Biochemist: The target is a PRC-barrel domain-containing protein from Actinomycetota: MWGRSASEVLSLPVRLHGIQLGRPVEALLDPASDRLLGFEIVCGDGARRFLPFAVARLGTDEIALDSALALIDERDVGYYRRRSRTLAEAGYEDPWIDDDGGVHEALSAA

The starting nanobody, numbered sequentially along its chain, is: QVQLVESGGGLVQAGGSLRLSCAASGSISSGAIIGWYRQAPGKQRELVAAILPLDYIRYADSVKGRFTLSRDNAKNTVYLQMNSLKPEDTAVYYCNVIYRTSYWGQGTQVTVSS

Predicted complex (target, then binder):
């Protein structure tokens, strides 16, 4: 299996034991390798936080995590925004995210 | 698959210092979280310090300013320098690597006497 469509993943709610904490608004990539570092998410309190891919489980209908302590608070999200590249900025056509955090273009009909 | 080997624990007087080491075998993703947790008797395991992707370092409030987490990529090793130790720092310290799955070291005992 290839992995999951990035647009599908970015449409999933982020949940802790079934309780929605927020939704992803960006996928953040390592600028050196374009591997997925995690997601910037917007939480129910309106705050933006960073969810590391390392602790995220991609389920059929959710992005699950085991502890809210895994999230990086709003004051430090800027650290990642300044040092990472967003998936949108990377310019992939219809990207897929594999199980190891690799980002790939879908095969095109070209 | 990652194997973790911890060292550096022991008995130390309050105010003293210890340096814990965690040597990792195998490849660690740049997206991994590497760090130290501790567990005192009768308490839950708690985060001490972790290195998140892009070298963002996170410390528990109780250790900020006293503990320093660092890594030596050439040796594939993470260090926890613990200064100004207090009796409440007494615990088993565990090295941890997280990338989709958690890998734990065996734990090393740190005992701080008054």
């Amino acid at each position: 299996m290839w992995g999951r469509s990035a647009s599908e993943v970015l449409s999933l709610p982020v949940r802790l034991h079934g309780i929605q904490l927020g939704r992803p608004v960006e996928a953040l990539l390592d600028p050196a390798s374009d591997r997925l570092l995690g997601f910037e998410i917007v939480c129910g309190d309106g705050a933006r936080r960073f969810l590391p891919f390392a602790v995220a489980r991609l389920g059929t209908d959710e992005i699950a995590l085991d502890s809210a302590l895994a999230l990086i608070d709003e004051r430090d999200v800027g650290y990642y925004r300044r040092r990472s590249r967003t998936l949108a900025e990377a310019g992939y056509e219809d990207p897929w995210i594999d199980d190891d955090g690799g980002v790939h273009e879908a095969l095109s009909a070209a | 698959q990652v194997q973790l080997v911890e060292s550096g624990g022991g008995l130390v007087q309050a105010g003293g210092s210890l340096r814990l080491s965690c040597a990792a075998s195998g490849s660690i993703s740049s997206g991994a979280i590497i760090g130290w947790y501790r567990q005192a008797p009768g308490k839950q395991r708690e985060l001490v310090a972790a290195i998140l992707p892009l070298d963002y370092i996170r410390y528990a409030d109780s250790v900020k300013g006293r503990f320093t987490l660092s890594r030596d990529n050439a040796k594939n090793t993470v260090y926890l320098q613990m200064n100004s130790l207090k009796p409440e720092d007494t615990a088993v310290y565990y090295c941890n690597v997280i990338y989709r799955t958690s890998y734990w070291g065996q734990g090393t005992q740190v005992t701080v006497s008054s």

Structural biologist: Every structure and binding effect here is computed rather than measured.

Biochemist: What does Arg100Ile do in the binder's CDR3?

Structural biologist: Arg100 rests against target Phe53 and hydrogen-bonds to the backbone of Ala54 and Ala56. The substitution is predicted to be tolerated. Isoleucine loses the Ala56 bond but keeps the packing and the main-chain pairing with Ala54, which may matter more. The starting design remains the reference, which changes only when a design improves on it.

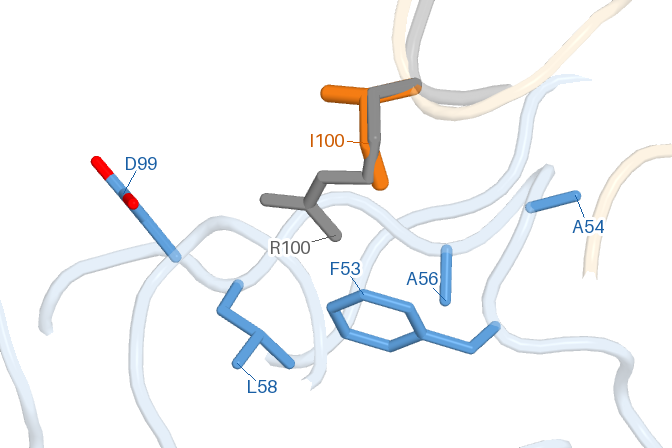
Arg100Ile near target Phe53, Ala54 and Ala56, with the old side chain gray, the new one orange and target residues blue. Dashes in these pictures mark polar contacts in a single prediction; the discussion ignores those that don't recur across predictions.

Biochemist: And Arg58Leu, in CDR2?

Structural biologist: Arg58 hydrogen-bonds to the backbone of target Leu69. Leucine is predicted to be tolerated, without improvement. It only grazes target Ile72, so that bond seems dispensable in this pose.

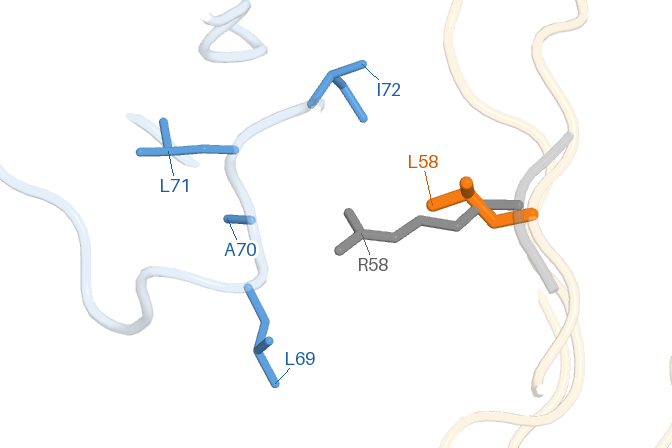
Arg58Leu beside target Leu69 and Ile72.

Biochemist: What about Ile98Asp, in CDR3?

Structural biologist: Ile98 lies against target Val55. Predicted binding is essentially unchanged. Aspartate keeps that contact, suggesting the position need not be hydrophobic here.

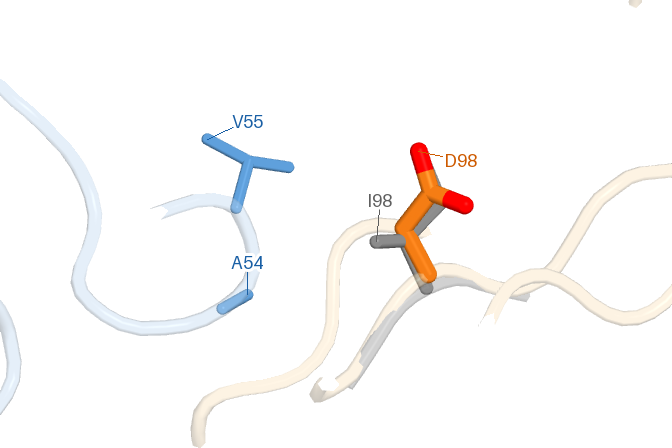
Ile98Asp beside target Ala54 and Val55.

Biochemist: How does Leu54Asp fare in CDR2?

Structural biologist: Leu54 nestles among target Leu37, Tyr80, Arg83 and Ser84, its backbone bonding to Tyr79. This substitution is predicted to be damaging. Aspartate merely brushes Tyr79, and the lost hydrophobic packing probably outweighs a new bond from binder Ser102 to target Asp66.

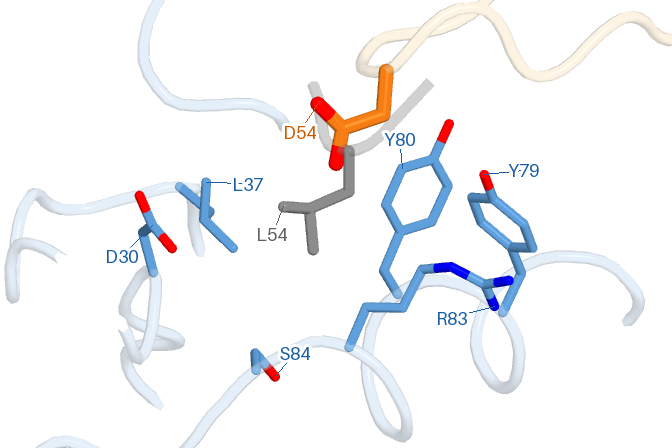
Leu54Asp among target Leu37, Tyr79, Tyr80 and Arg83.

Biochemist: What happens with Tyr99Pro, in CDR3?

Structural biologist: Tyr99 contacts target Phe53, Ala54 and Asp100, bonding to the Asp100 backbone. Proline is predicted to be damaging. It hardly reaches the target, and binder Arg100 loses its main-chain pairing with target Ala54. Proline may distort the loop as well as removing aromatic packing.

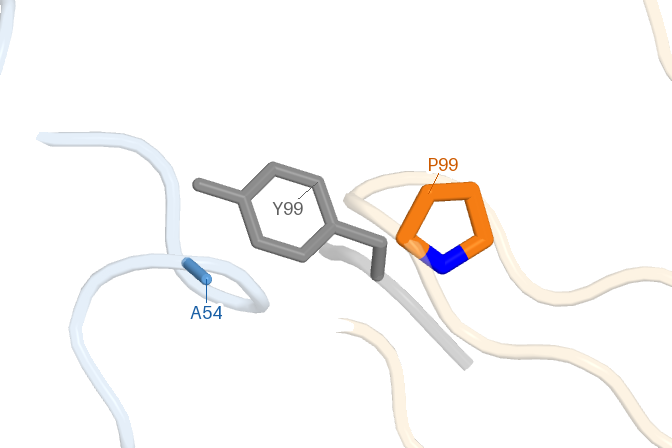
Tyr99Pro near target Ala54, with the old binder laid onto the new pose.

Biochemist: And Leu54Asn?

Structural biologist: This replaces the leucine lying against target Leu37 and Tyr80, and is predicted to be damaging. Asparagine keeps the backbone bond to target Tyr79 but none of the packing. Since it is neutral, lost nonpolar contact explains both Leu54 results better than charge does.

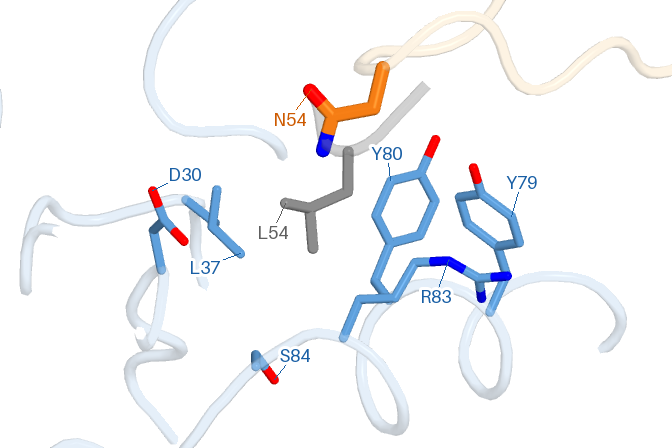
Leu54Asn among target Leu37, Tyr79 and Tyr80.

Biochemist: What does Tyr56Ser do in CDR2?

Structural biologist: Tyr56 touches target Ile72, Asp76, Tyr79 and Tyr80, and hydrogen-bonds to Asp76. The change is predicted to be damaging. Serine retains only the Tyr79 contact, and is probably too small to cover this largely helical surface.

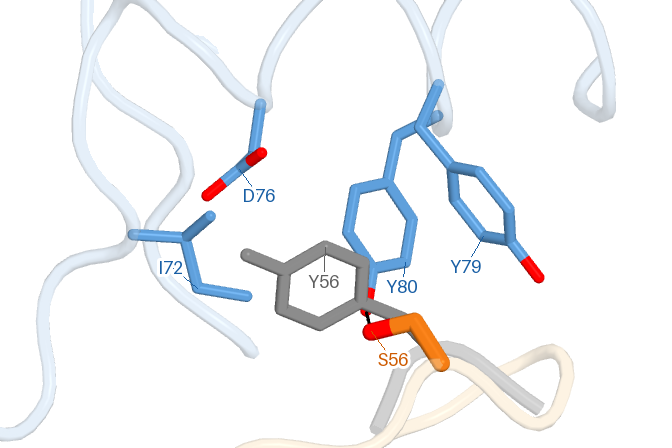
Tyr56Ser with target Ile72, Asp76, Tyr79 and Tyr80.

Biochemist: What about Ile33Thr in CDR1, together with Ile98Gly and Tyr99Met?

Structural biologist: The original residues cover the target from Pro52 to Val55, plus Asp100. The combination is predicted to be severely damaging, and no reliable pose emerges. Removing so much nonpolar surface may be responsible, but no single substitution can be blamed.

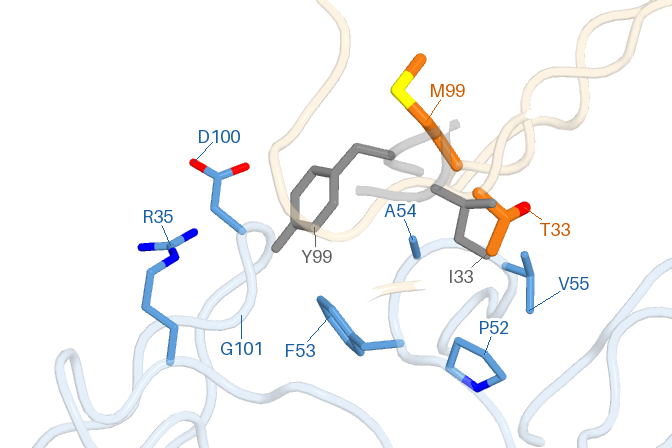
Tyr99Met and Ile33Thr near target Pro52, Phe53 and Ala54.

Biochemist: And Leu52Phe, in CDR2?

Structural biologist: Leu52 touches target Ile72. Phenylalanine is predicted to be advantageous. It reaches target Pro52 as well, probably because the larger ring bridges these nonpolar residues, and binder Arg58 gains a bond to the backbone of target Leu71. This design becomes the reference.

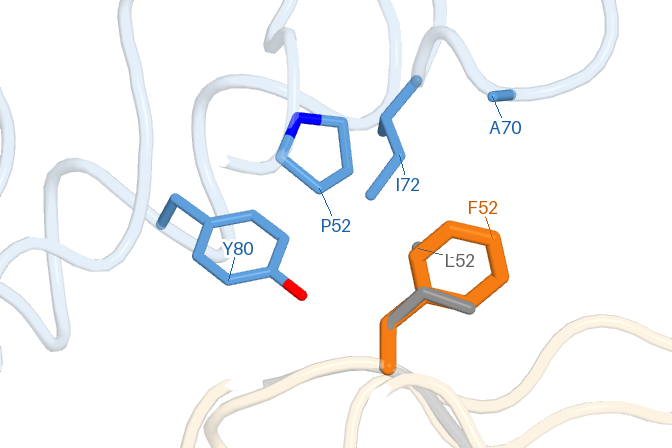
Leu52Phe with target Pro52 and Ile72.

Biochemist: How does Asp55His compare with that?

Structural biologist: Asp55, in CDR2, bonds to target Tyr79 through its backbone. Histidine is predicted to be tolerated, though it is not carried forward. The bond persists, presumably because it needs no particular side chain.

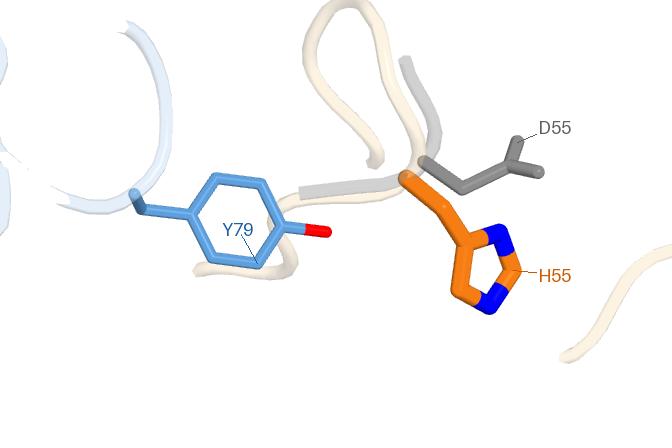
Asp55His beside target Tyr79.

Biochemist: What about Tyr56Leu, Thr101Arg and Ser102Glu together?

Structural biologist: Tyr56 covers target Ile72, Asp76, Tyr79 and Tyr80, while the two CDR3 residues make no steady contact. The set is predicted to be advantageous and joins Phe52 in the reference.

The pose shifts. Leu56 keeps the packing except on Ile72, and binder Arg58 forms a salt bridge with target Asp76. Arg101 meets target Asp66 and Arg57, despite the latter's like charge, while Glu102 touches target Ser67 and bonds to Asp66 through its backbone. The wider interface may explain the gain, though the substitutions' shares cannot be separated.

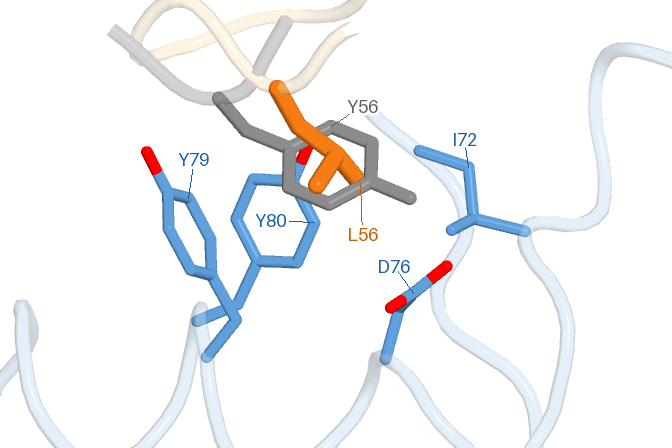
Tyr56Leu with target Ile72, Asp76, Tyr79 and Tyr80.

Biochemist: And Phe52Asn, Ile98His and Arg100Asn?

Structural biologist: Phe52 now touches target Ile72, Ile98 touches target Val55 and Leu69, and Arg100 bonds along the target from Phe53 to Arg57. This design is predicted to be highly damaging, with no dependable pose. Polar groups facing hydrophobic patches are a plausible cause.

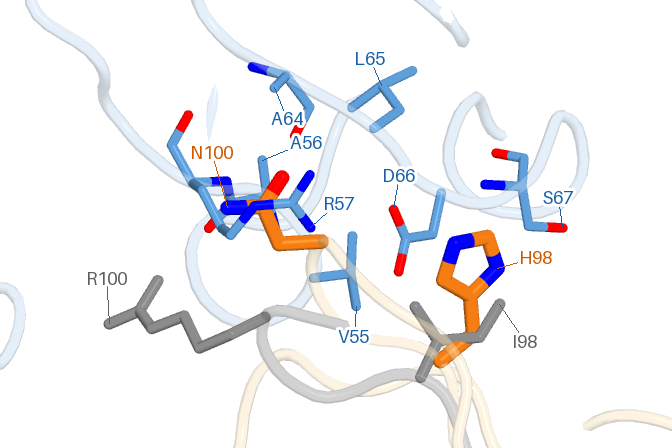
Arg100Asn and Ile98His near target Val55 and Arg57, with the variant laid onto the earlier pose.

Biochemist: What do Ile33Leu, Tyr99Arg and Glu102Gly do?

Structural biologist: Ile33 contacts target Pro52, Val55 and Ala70; Tyr99, target Ala54; and Glu102, target Asp66 and Ser67. Together the changes are predicted to be strongly damaging. The binder shifts, with Leu33 on Ala54, Arg99 only skimming it and Gly102 making no steady contact. Several supports seem to weaken at once.

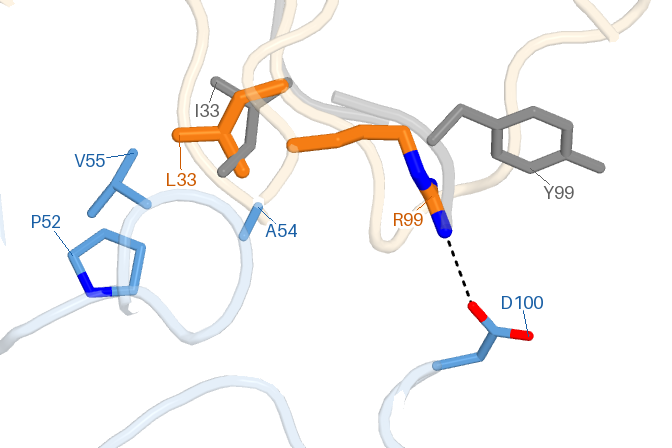
Ile33Leu and Tyr99Arg near target Pro52, Ala54 and Val55, with the old binder laid onto the new pose.

Biochemist: How does Leu54Asp behave in this reference?

Structural biologist: Leu54 still sits against target Leu37, Tyr80 and Arg83. Aspartate is again predicted to be damaging. It forms a salt bridge with Arg83 and keeps its backbone bond to target Tyr79, but that apparently cannot replace the hydrophobic packing.

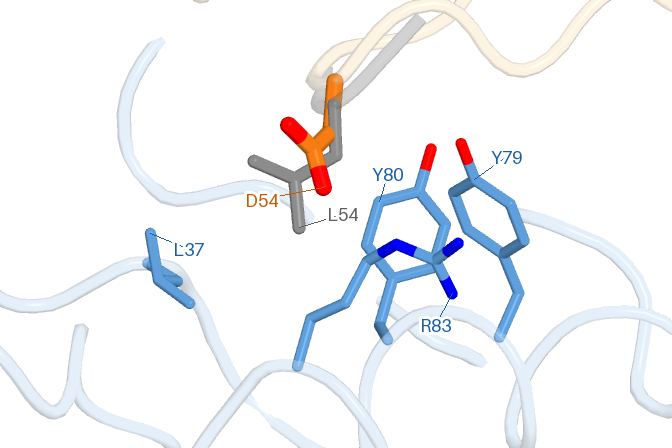
Leu54Asp with target Leu37, Tyr80 and Arg83.

Biochemist: And Arg100Lys?

Structural biologist: Arg100 leans on target Phe53 and Ala54 and hydrogen-bonds to both, as well as to Ala56, Arg57 and Asp99. Lysine is predicted to be advantageous and enters the reference. It keeps only the Ala54 packing and its backbone bonds to Ala54 and Arg57. Elsewhere, binder framework Leu47 reaches target Leu69, and binder Ile98 reaches target Ser67. The binder may settle better, but the local contacts alone do not explain the gain.

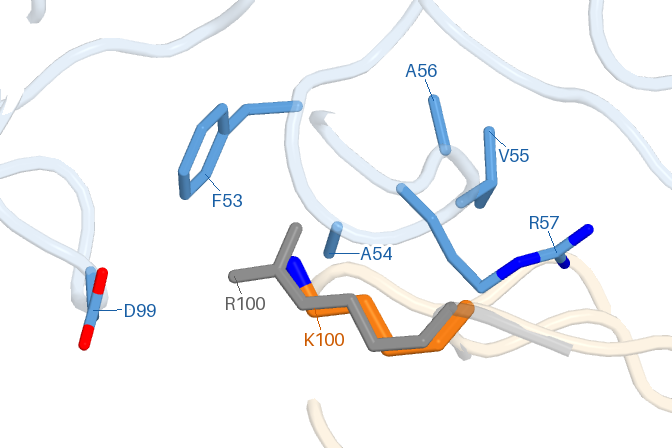
Arg100Lys with target Phe53, Ala54 and Arg57.

Biochemist: What about Gly31Ile, Phe52Leu and Leu56Ile?

Structural biologist: Gly31, in CDR1, scarcely meets the target; Phe52 spans target Leu69 and Ile72; and Leu56 covers target Asp76, Tyr79 and Tyr80. The trio is predicted to be severely damaging. Ile31 gains target Phe53, but Leu52 loses Leu69 and Ile56 loses Asp76. Shape may therefore matter beyond hydrophobicity, though the individual effects are unresolved.

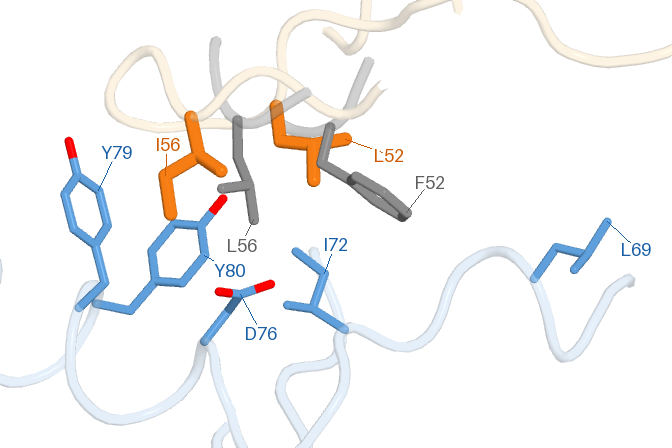
Leu56Ile and Phe52Leu with target Leu69, Ile72 and Asp76.

Biochemist: What happens with Arg58Asn?

Structural biologist: Arg58 makes the salt bridge to target Asp76. Asparagine is predicted to be strongly damaging. It barely reaches Asp76, the pose shifts, and binder Ile33 and Leu47 leave target Leu69. Leucine is tolerated here in the starting design, which lacks the bridge, so arginine's value probably depends on the pose.

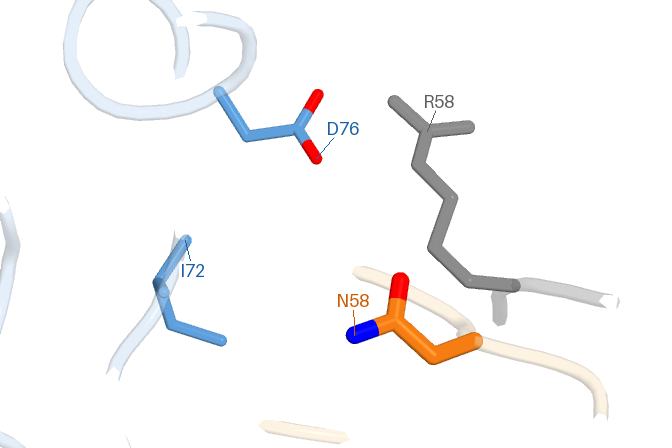
Arg58Asn near target Ile72 and Asp76.

Biochemist: And Phe52Tyr, Leu56Tyr and Arg58His?

Structural biologist: These positions hold target Leu69, Ile72, Asp76, Tyr79 and Tyr80. The design is predicted to be highly damaging. Tyr52 loses Leu69, Tyr56 bonds to Asp76 but loses Tyr80, and His58 has no lasting contact. The missing salt bridge is a likely contributor, given Arg58Asn.

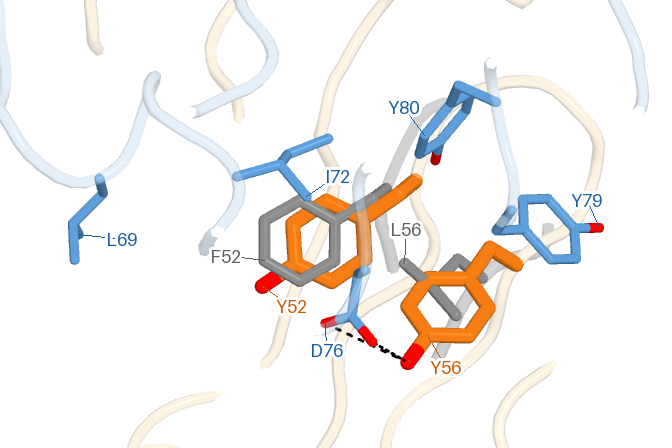
Leu56Tyr and Phe52Tyr with target Leu69, Ile72 and Asp76.

Biochemist: What does Ile98Val do?

Structural biologist: Ile98 contacts target Val55, Ser67 and Leu69. Valine is predicted to be tolerated, leaving the reference unchanged. It gives up Leu69, perhaps cheaply because other binder residues also cover it.

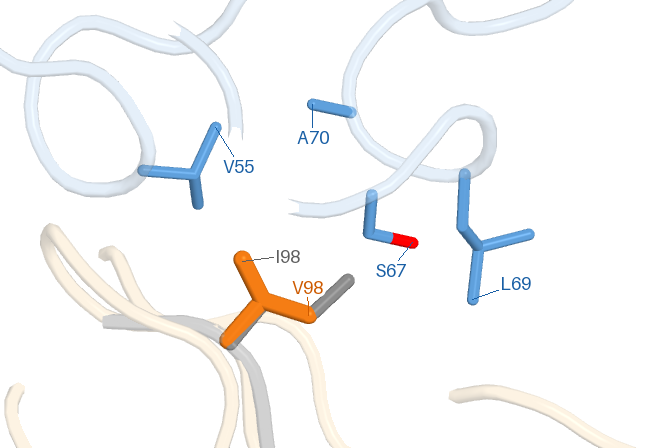
Ile98Val with target Val55, Ser67 and Leu69.

Biochemist: Which design is best overall?

Structural biologist: The one carrying Leu52Phe, Tyr56Leu, Arg100Lys, Thr101Arg and Ser102Glu. Its interface is confidently modelled, and it is predicted to be far better than the start: QVQLVESGGGLVQAGGSLRLSCAASGSISSGAIIGWYRQAPGKQRELVAAIFPLDLIRYADSVKGRFTLSRDNAKNTVYLQMNSLKPEDTAVYYCNVIYKREYWGQGTQVTVSS

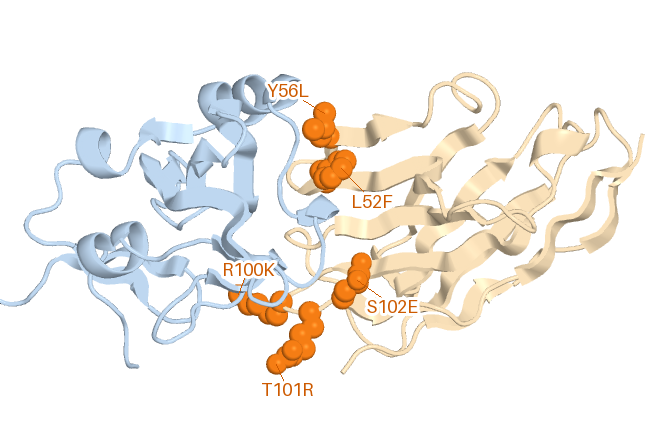
The final complex, with the target pale blue, the binder pale orange and side chains that differ from the start as orange spheres.

Biochemist: So what does this target want from a binder?

Structural biologist: In CDR2, the predictions favor hydrophobic packing beside a salt bridge: Phe52 over target Leu69 and Ile72, Leu54 against target Leu37 and Tyr80, a sizeable residue such as Leu56 against target Tyr79 and Tyr80, and Arg58 paired with target Asp76.

In CDR3, they favor lysine at 100, with its backbone bonded to target Ala54 and Arg57, and Tyr99 alongside. Arg101 and Glu102 extend the interface, though their benefit appears only as part of a combination. Binder Ile33, Leu47 and Ile98 cover the nonpolar patch formed by target Val55 and Leu69, and binder positions 55 and 98 allow some variation.

The predictions disfavor small polar residues at binder positions 54 and 56, proline at 99, shortening Arg58 once its bridge forms, and replacing several hydrophobic contacts at once.